Q: What is the target, and what are we starting from?

A: The target is NusB, a transcription antitermination protein from Commensalibacter, and the binder is a 119-residue nanobody. All structures and binding outcomes here are computed predictions, not laboratory measurements.

Q: The target sequence is: MNTNTQITQRPRTLTRIAIVQALFQWEQGTEKAANLIIEQFLLHRIDPQCNEEIYNDGKAYIPNVNLFKNIIQQFVHQHSEIDVILIKTLPKDWPLHRLDPVVRAILRAAITELLNDAKDPPTKVVINEYIDVTHAFCEGDESSLINGILDNISRQLRPENASSADQT

The starting nanobody is: EVQLVESGGGVVQPGGSLRLSCAASGFTLEDYIMSWVRQAPGKGPEWVSRIGYLGTITYYADSVKGRFTISRDNSKNTLYLQMNSLRPEDTALYYCARWDNEGQRFDSSSQGTLVTVSS

Folding the sequences together gives this model.
């Protein structure tokens, strides 16, 4: 019924689409071990000559394997605290469990990446990449919601958004 | 009344260790991202470390990375800073602060605990 829009995406955005797919699978499936989920996604998908952005099974091509592995491993390790950050940031009338599962996966992936060094990539780049990822999965106004949530969370996690002399 | 009370400071030789505590009352520590800040004599405040709600997400200033460890025990409403391999430049008044989401800043009204590193 729903067909993925044919999307020409940058390699870094394609990797992040795969990250979201992996985190969606982590939640919806029975396998919770990071290494096993990573193995399933990387099997037959790291061919550098691949012309397809999306394979026949719906999974994205993964140009940046290190980014993919690192984010999945970090999320599985820290998922409880990442969800607490989300719960504390979401409006009270939008509890985490009532979000669309793909929106939840996007937020989880983005927050996990925002936990890392603010200089590589910068906060603005990370947020913009996950807004682009949102357009690959969602047709409604989800990008505005996700942008607002990520902007708020980035201020909690990455102090580079505040004055260096007034780093509070 | 919201209070943060630091303890565990003192005089120590270079290379020594201290463990600071920050006891919270009047609020639930678990609801806040927490930070340690220090102020050396005659200088402005310097951020030292930050810790997430559950203690699994931590950040350190480059000057202390590898030597200091921030932690929290939410069941005891207490924040900690383990300071190892202390240097004279670590001499400062240390205080804890909580993240104020409305003001988008760390806020503290505590007196702090003095750490002096000298031979």
């Amino acid at each position: 019924m729903n067909t993925n829009t044919q999307i020409t995406q940058r390699p870094r955005t394609l990797t992040r689409i795969a990250i979201v797919q992996a985190l969606f699978q982590w939640e919806q499936g029975t396998e919770k071990a990071a290494n096993l989920i990573i193995e399933q996604f990387l099997l037959h998908r790291i061919d550098p000559q691949c012309n397809e952005e999306i394979y026949n099974d719906g999974k994205a091509y993964i140009p940046n394997v290190n980014l993919f592995k690192n984010i999945i491993q970090q999320f599985v390790h820290q998922h409880s605290e990442i969800d607490v950050i989300l719960i504390k940031t979401l409006p009270k009338d939008w509890p985490l469990h009532r979000l669309d599962p793909v929106v939840r996966a996007i937020l989880r992936a983005a927050i996990t990446e925002l936990l890392n060094d603010a200089k590589d990539p910068p906060t603005k780049v990370v947020i913009n990449e996950y807004i682009d990822v949102t357009h690959a999965f969602c047709e409604g106004d989800e990008s505005s919601l996700i942008n607002g949530i990520l902007d708020n969370i980035s201020r909690q996690l990455r102090p580079e958004n505040a004055s260096s002399a007034d780093q509070t | 009344e919201v209070q943060l009370v630091e303890s565990g400071g003192g005089v120590v030789q270079p290379g020594g260790s201290l463990r600071l505590s920050c006891a919270a009352s009047g609020f639930t520590l678990e609801d806040y991202i927490m930070s340690w800040v220090r102020q050396a004599p005659g200088k402005g405040p310097e951020w030292v470390s930050r810790i997430g709600y559950l203690g699994t997400i931590t950040y350190y200033a480059d000057s202390v990375k590898g030597r200091f460890t921030i932690s929290r025990d939410n069941s005891k409403n207490t924040l900690y800073l383990q300071m190892n391999s202390l240097r004279p430049e670590d001499t400062a008044l240390y205080y804890c602060a909580r993240w104020d989401n409305e003001g988008q800043r760390f806020d503290s009204s505590s007196q702090g605990t003095l750490v002096t590193v000298s031979s």

Where do they meet?

A: At a mostly helical site. Numbering runs sequentially along each chain, with no antibody scheme. The binder's CDR2 loop hydrogen-bonds to target E81 and lies against target V84, I85 and K88, while binder I33, R50 and W99 gather around target Q156. Each trial alters the best binder so far, the incumbent, and is compared with it.

Q: If we swap in D31W/R105S, does the binder hold on any differently?

A: Not really; predicted binding is about the same. In CDR1, D31's salt bridge to target K88 gives way to tryptophan packing and a backbone hydrogen bond, perhaps an even trade. In CDR3, position 105 loses a marginal contact. The pose shifts, and the incumbent stays.

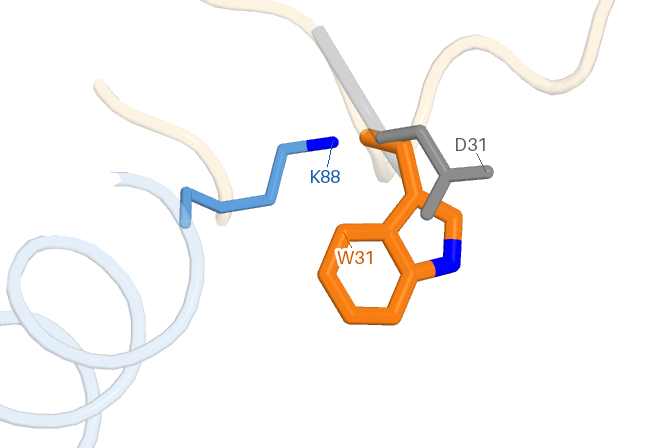
D31W beside target K88, with the old side chain gray, the new one orange and target residues blue. Each close-up shows one of several predicted models, with close polar atoms joined by dashes; a bond that most other predictions lack is treated as absent in the text.

Q: Does L54Y render the binder less effective?

A: Yes, far less, by prediction. L54 in CDR2 nestles against target S80, E81 and V84. The variant cannot be placed with confidence, so tyrosine may be too bulky there.

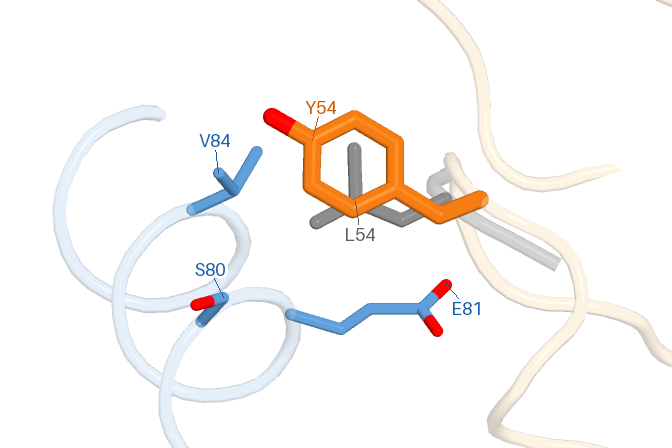
L54Y with target S80, E81 and V84.

Q: Good or bad for binding: T56Y/Y59V?

A: Bad, as modelled, with no reliable pose. Binder T56 hydrogen-bonds to target Q78 and E81, and binder Y59 to the backbone of target L115. Replacing either hydroxyl-bearing side chain could disturb those bonds.

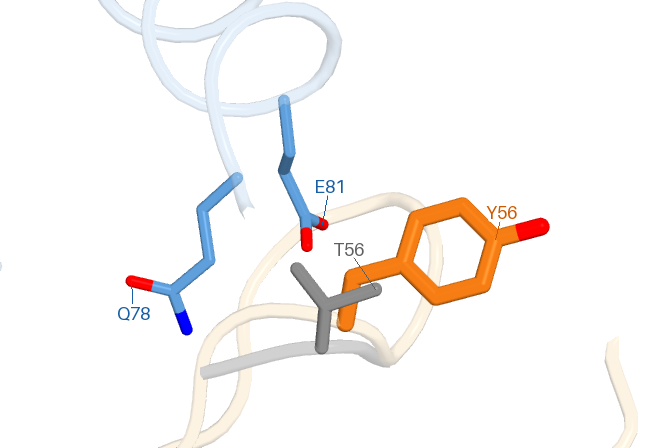
T56Y with target Q78 and E81.

Q: Does Y53F/D107E make the association less stable?

A: Yes, it is predicted to be far less stable, and the pose is uncertain. Binder Y53 rests on target V84, I85 and K88 and hydrogen-bonds to Q156. Phenylalanine lacks its hydroxyl, a plausible cause since D107 in CDR3 has no lasting contact, though the substitutions are not separated.

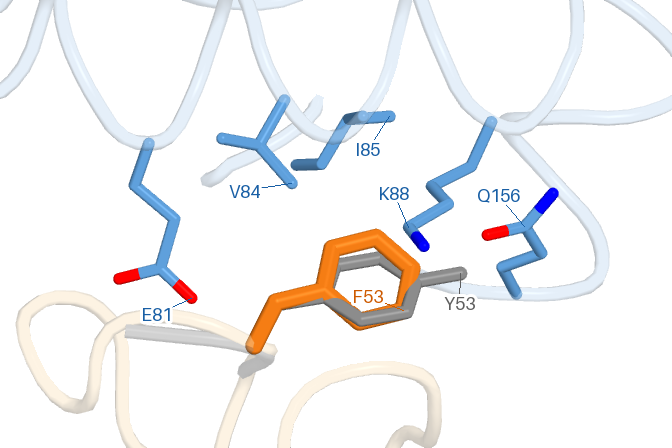
Y53F laid onto the incumbent's pose, with target E81, V84, I85, K88 and Q156.

Q: With Y53D/T56Q swapped in, does the binder's hold change?

A: Yes, its predicted hold weakens, with no dependable placement. Aspartate removes the ring covering target V84 and I85 and brings negative charge near E81, while glutamine may be too long to reproduce threonine's bonding.

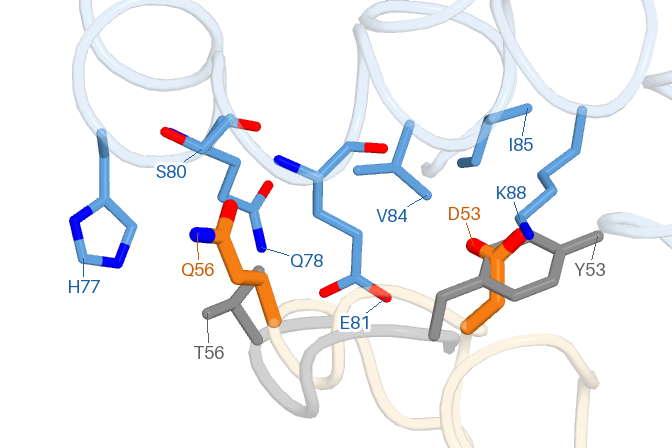
Y53D/T56Q laid onto the incumbent's pose, with target residues including Q78, E81, V84 and I85.

Q: Does Q104G render the binder less effective?

A: No, it is predicted to be more effective, and Q104G joins the incumbent. Q104 in CDR3 only grazes target R155, and glycine makes no steady contact. However, binder N101 gains a backbone hydrogen bond to target N152 and packing against Q156, so glycine may let the loop settle closer.

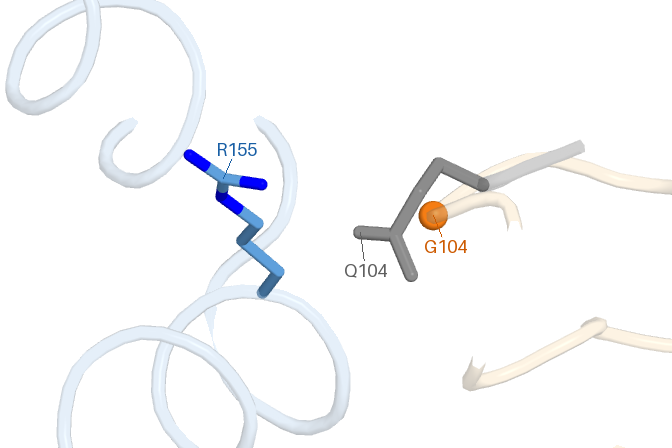
Q104G with target R155.

Q: Good or bad for binding: N101G?

A: Bad, in the prediction. Glycine loses the bond to target N152 and merely brushes Q156. The pose shifts, and binder I33, R50 and W99 each lose packing, despite new contacts elsewhere. The asparagine side chain seems to help seat the binder.

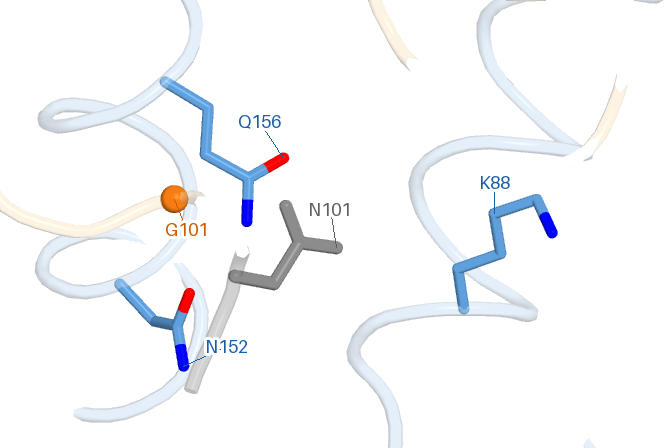
N101G with target K88, N152 and Q156.

Q: Does G55K/I57M make the association less stable?

A: Yes, computed stability falls sharply, and no clear pose emerges. Both CDR2 residues make backbone hydrogen bonds to target E81, and I57 also leans on target E81 and L115. The turn may need glycine's flexibility, isoleucine's branched shape, or both.

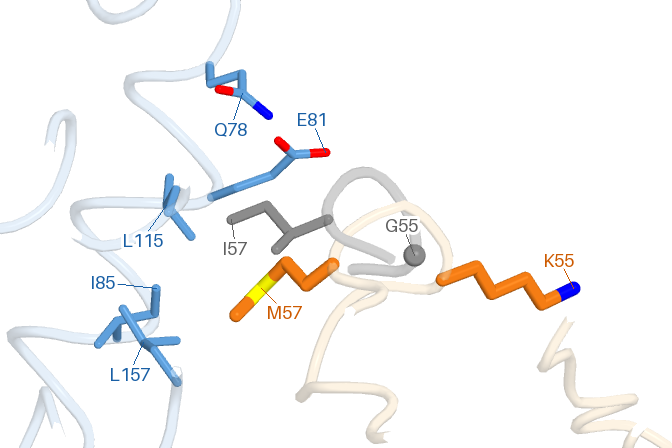
G55K/I57M with target Q78, E81, I85, L115 and L157.

Q: If we swap in Y53D/L54F, does the binder hold on differently?

A: Yes, it is expected to hold far less well, and its position is unresolved. Both binder residues covering target V84 change together, so lost aromatic packing at 53 and crowding at 54 are each plausible.

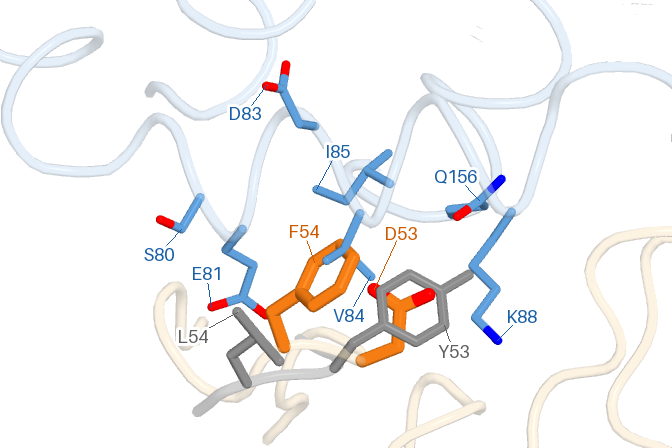
Y53D/L54F laid onto the incumbent's pose, with target residues including S80, E81, V84 and I85.

Q: Does T58K render the binder less effective?

A: No, it is about equally effective in the model, and the incumbent stays. Neither residue at this CDR2 position engages the target steadily, which probably explains the tolerance.

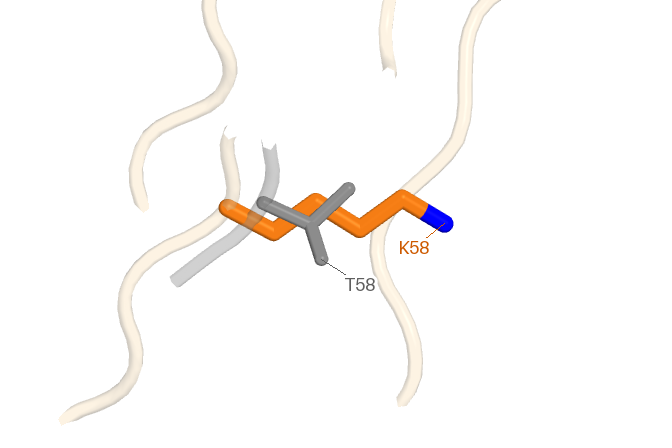
T58K, with no target residue near enough to draw.

Q: Good or bad for binding: R50Y/G55A?

A: Very bad, by prediction, with no trustworthy pose. R50, at the start of CDR2, hydrogen-bonds to the backbone of target Q156 and lies against Q156 and P159. Tyrosine may not match that reach, and alanine may strain the turn at 55.

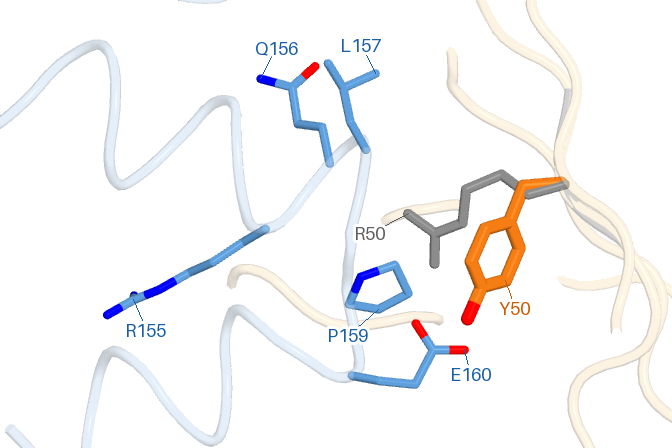
R50Y laid onto the incumbent's pose, with target R155, Q156, L157, P159 and E160.

Q: Does Y53F/N101Q make the association less stable?

A: Yes, far less stable as computed, with the placement in doubt. Both binder positions contact target Q156. Removing the hydroxyl at 53 and lengthening the amide at 101 could each upset that arrangement.

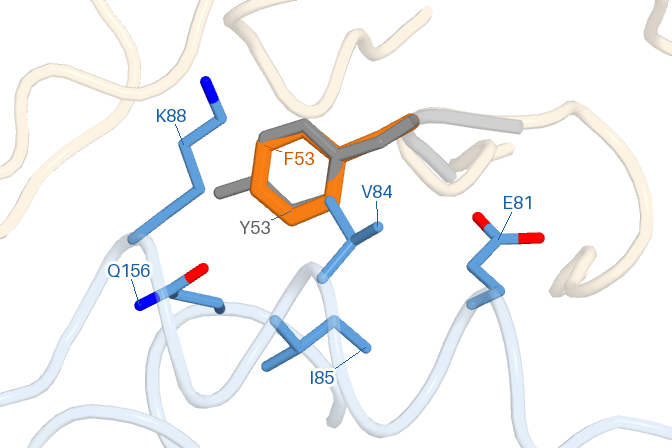
Y53F with target E81, V84, I85, K88 and Q156.

Q: With Y53F/I57R swapped in, is the hold any different?

A: Yes, the predicted hold is much weaker, with no settled pose. Besides the missing hydroxyl, a long, charged arginine replaces the isoleucine against target L115. Either could be responsible.

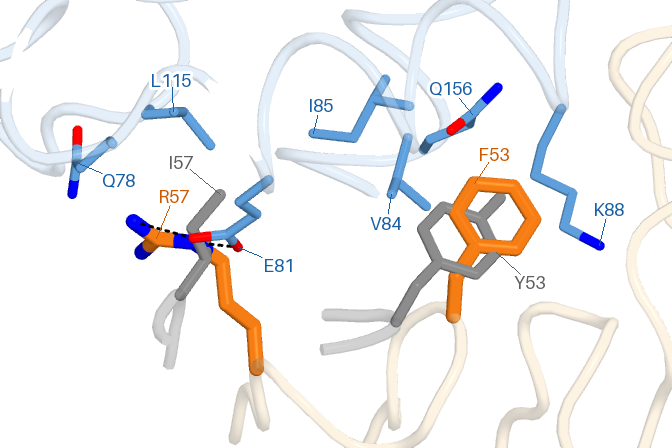
Y53F/I57R with target residues including E81, V84, L115 and Q156.

Q: Does N101I render the binder less effective?

A: Yes, less effective, as modelled. Isoleucine only skims target N152 and Q156, where asparagine bonds and packs. Although binder Y59 gains a bond to the backbone of target L157, a branched, nonpolar side chain seems ill suited to these polar neighbours.

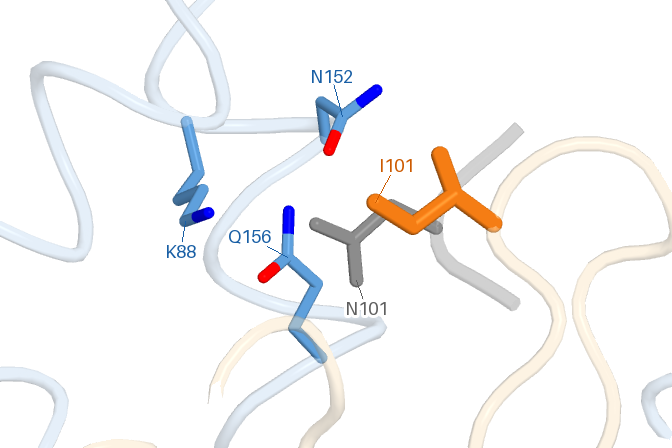
N101I with target K88, N152 and Q156.

Q: Good or bad for binding: R50W/W99E?

A: Very bad for predicted binding, and the variant finds no convincing position. Binder R50 bonds to the backbone of target Q156, while W99 in CDR3 lies against target R155 and Q156. The pair probably sacrifices both a flexible hydrogen-bond donor and a broad packing surface.

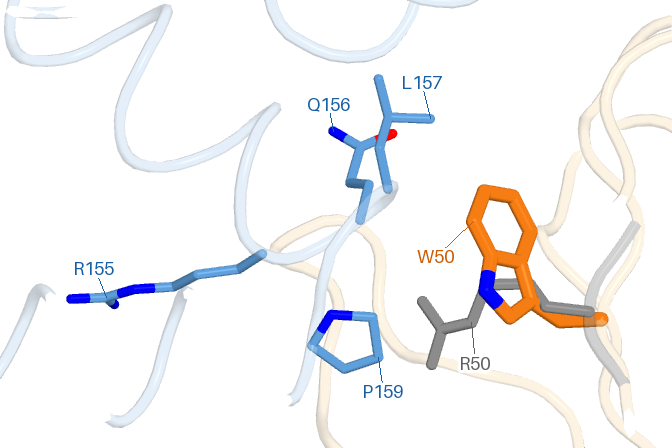
R50W laid onto the incumbent's pose, with target R155, Q156, L157 and P159.

Q: Does G52L/N101K make the association less stable?

A: No, it is predicted to become far more stable, and both substitutions join the incumbent. In CDR2, G52 hardly reaches target E81, whereas leucine packs against E81 and L157, apparently filling a gap. Binder K101 keeps the packing on target Q156 and hydrogen-bonds to the backbone of K88 instead of to N152. The pose shifts: binder R50 moves its bond to the backbone of target L157, and binder T56 and I57 give up some backbone bonding. Neither substitution can take the credit alone.

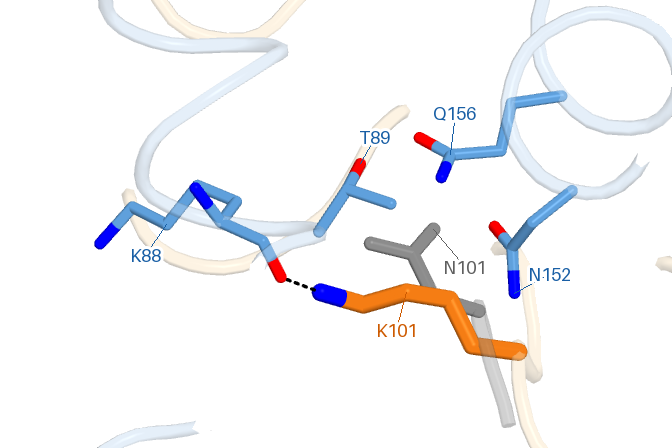
N101K with target K88, T89, N152 and Q156.

Q: If we swap in Y53P/K101Q, does the binder hold on differently?

A: Yes, it loses hold in the prediction, and the pose shifts. Proline still touches target V84 and I85 but loses tyrosine's contacts with E81, K88 and Q156, having neither a backbone NH nor a hydroxyl. Glutamine bonds to target N152 instead of K88. Both changes may contribute.

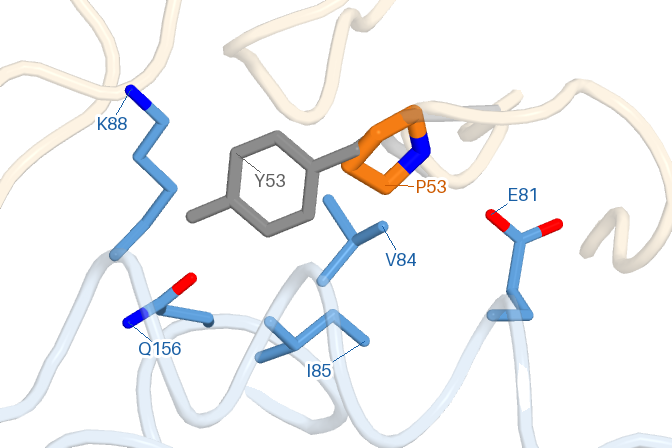
Y53P with target E81, V84, I85, K88 and Q156.

Q: Which design is best overall?

A: The one carrying G52L/N101K/Q104G, which has a confidently modelled interface and is predicted to bind far better than the start. Its sequence is: EVQLVESGGGVVQPGGSLRLSCAASGFTLEDYIMSWVRQAPGKGPEWVSRILYLGTITYYADSVKGRFTISRDNSKNTLYLQMNSLRPEDTALYYCARWDKEGGRFDSSSQGTLVTVSS

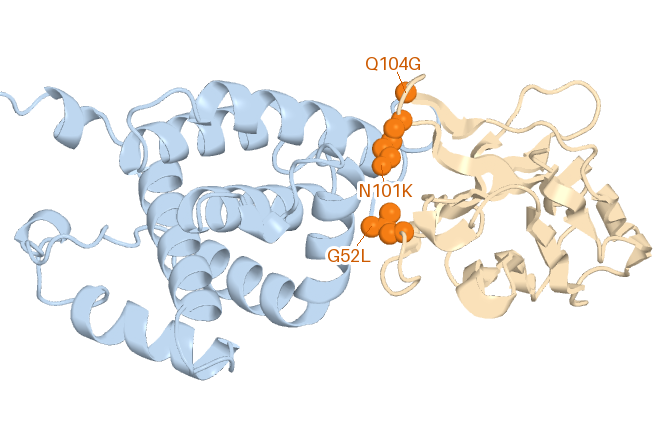
The final complex, with the target pale blue, the binder pale orange and G52L/N101K/Q104G as orange spheres.

Q: So what does this target want from a binder?

A: The predictions favor a CDR2 that hydrogen-bonds to target E81 and covers the nonpolar surface nearby. That means tyrosine at binder position 53, leucine at 54, glycine at 55 and threonine at 56, with I57 and Y59 against target L115. Around target Q156 and P159, they favor keeping binder R50 as a hydrogen-bond donor and I33 and W99 for packing. They also favor glycine at 104 and, as a pair, a space-filling leucine at 52 and a long, hydrogen-bonding lysine at 101.

They count against tyrosine at 54 and glycine or isoleucine at 101. Every variant replacing binder R50, Y53 or G55 also has poorer predicted binding, though always alongside another substitution. Positions 31, 58 and 105 appear more forgiving.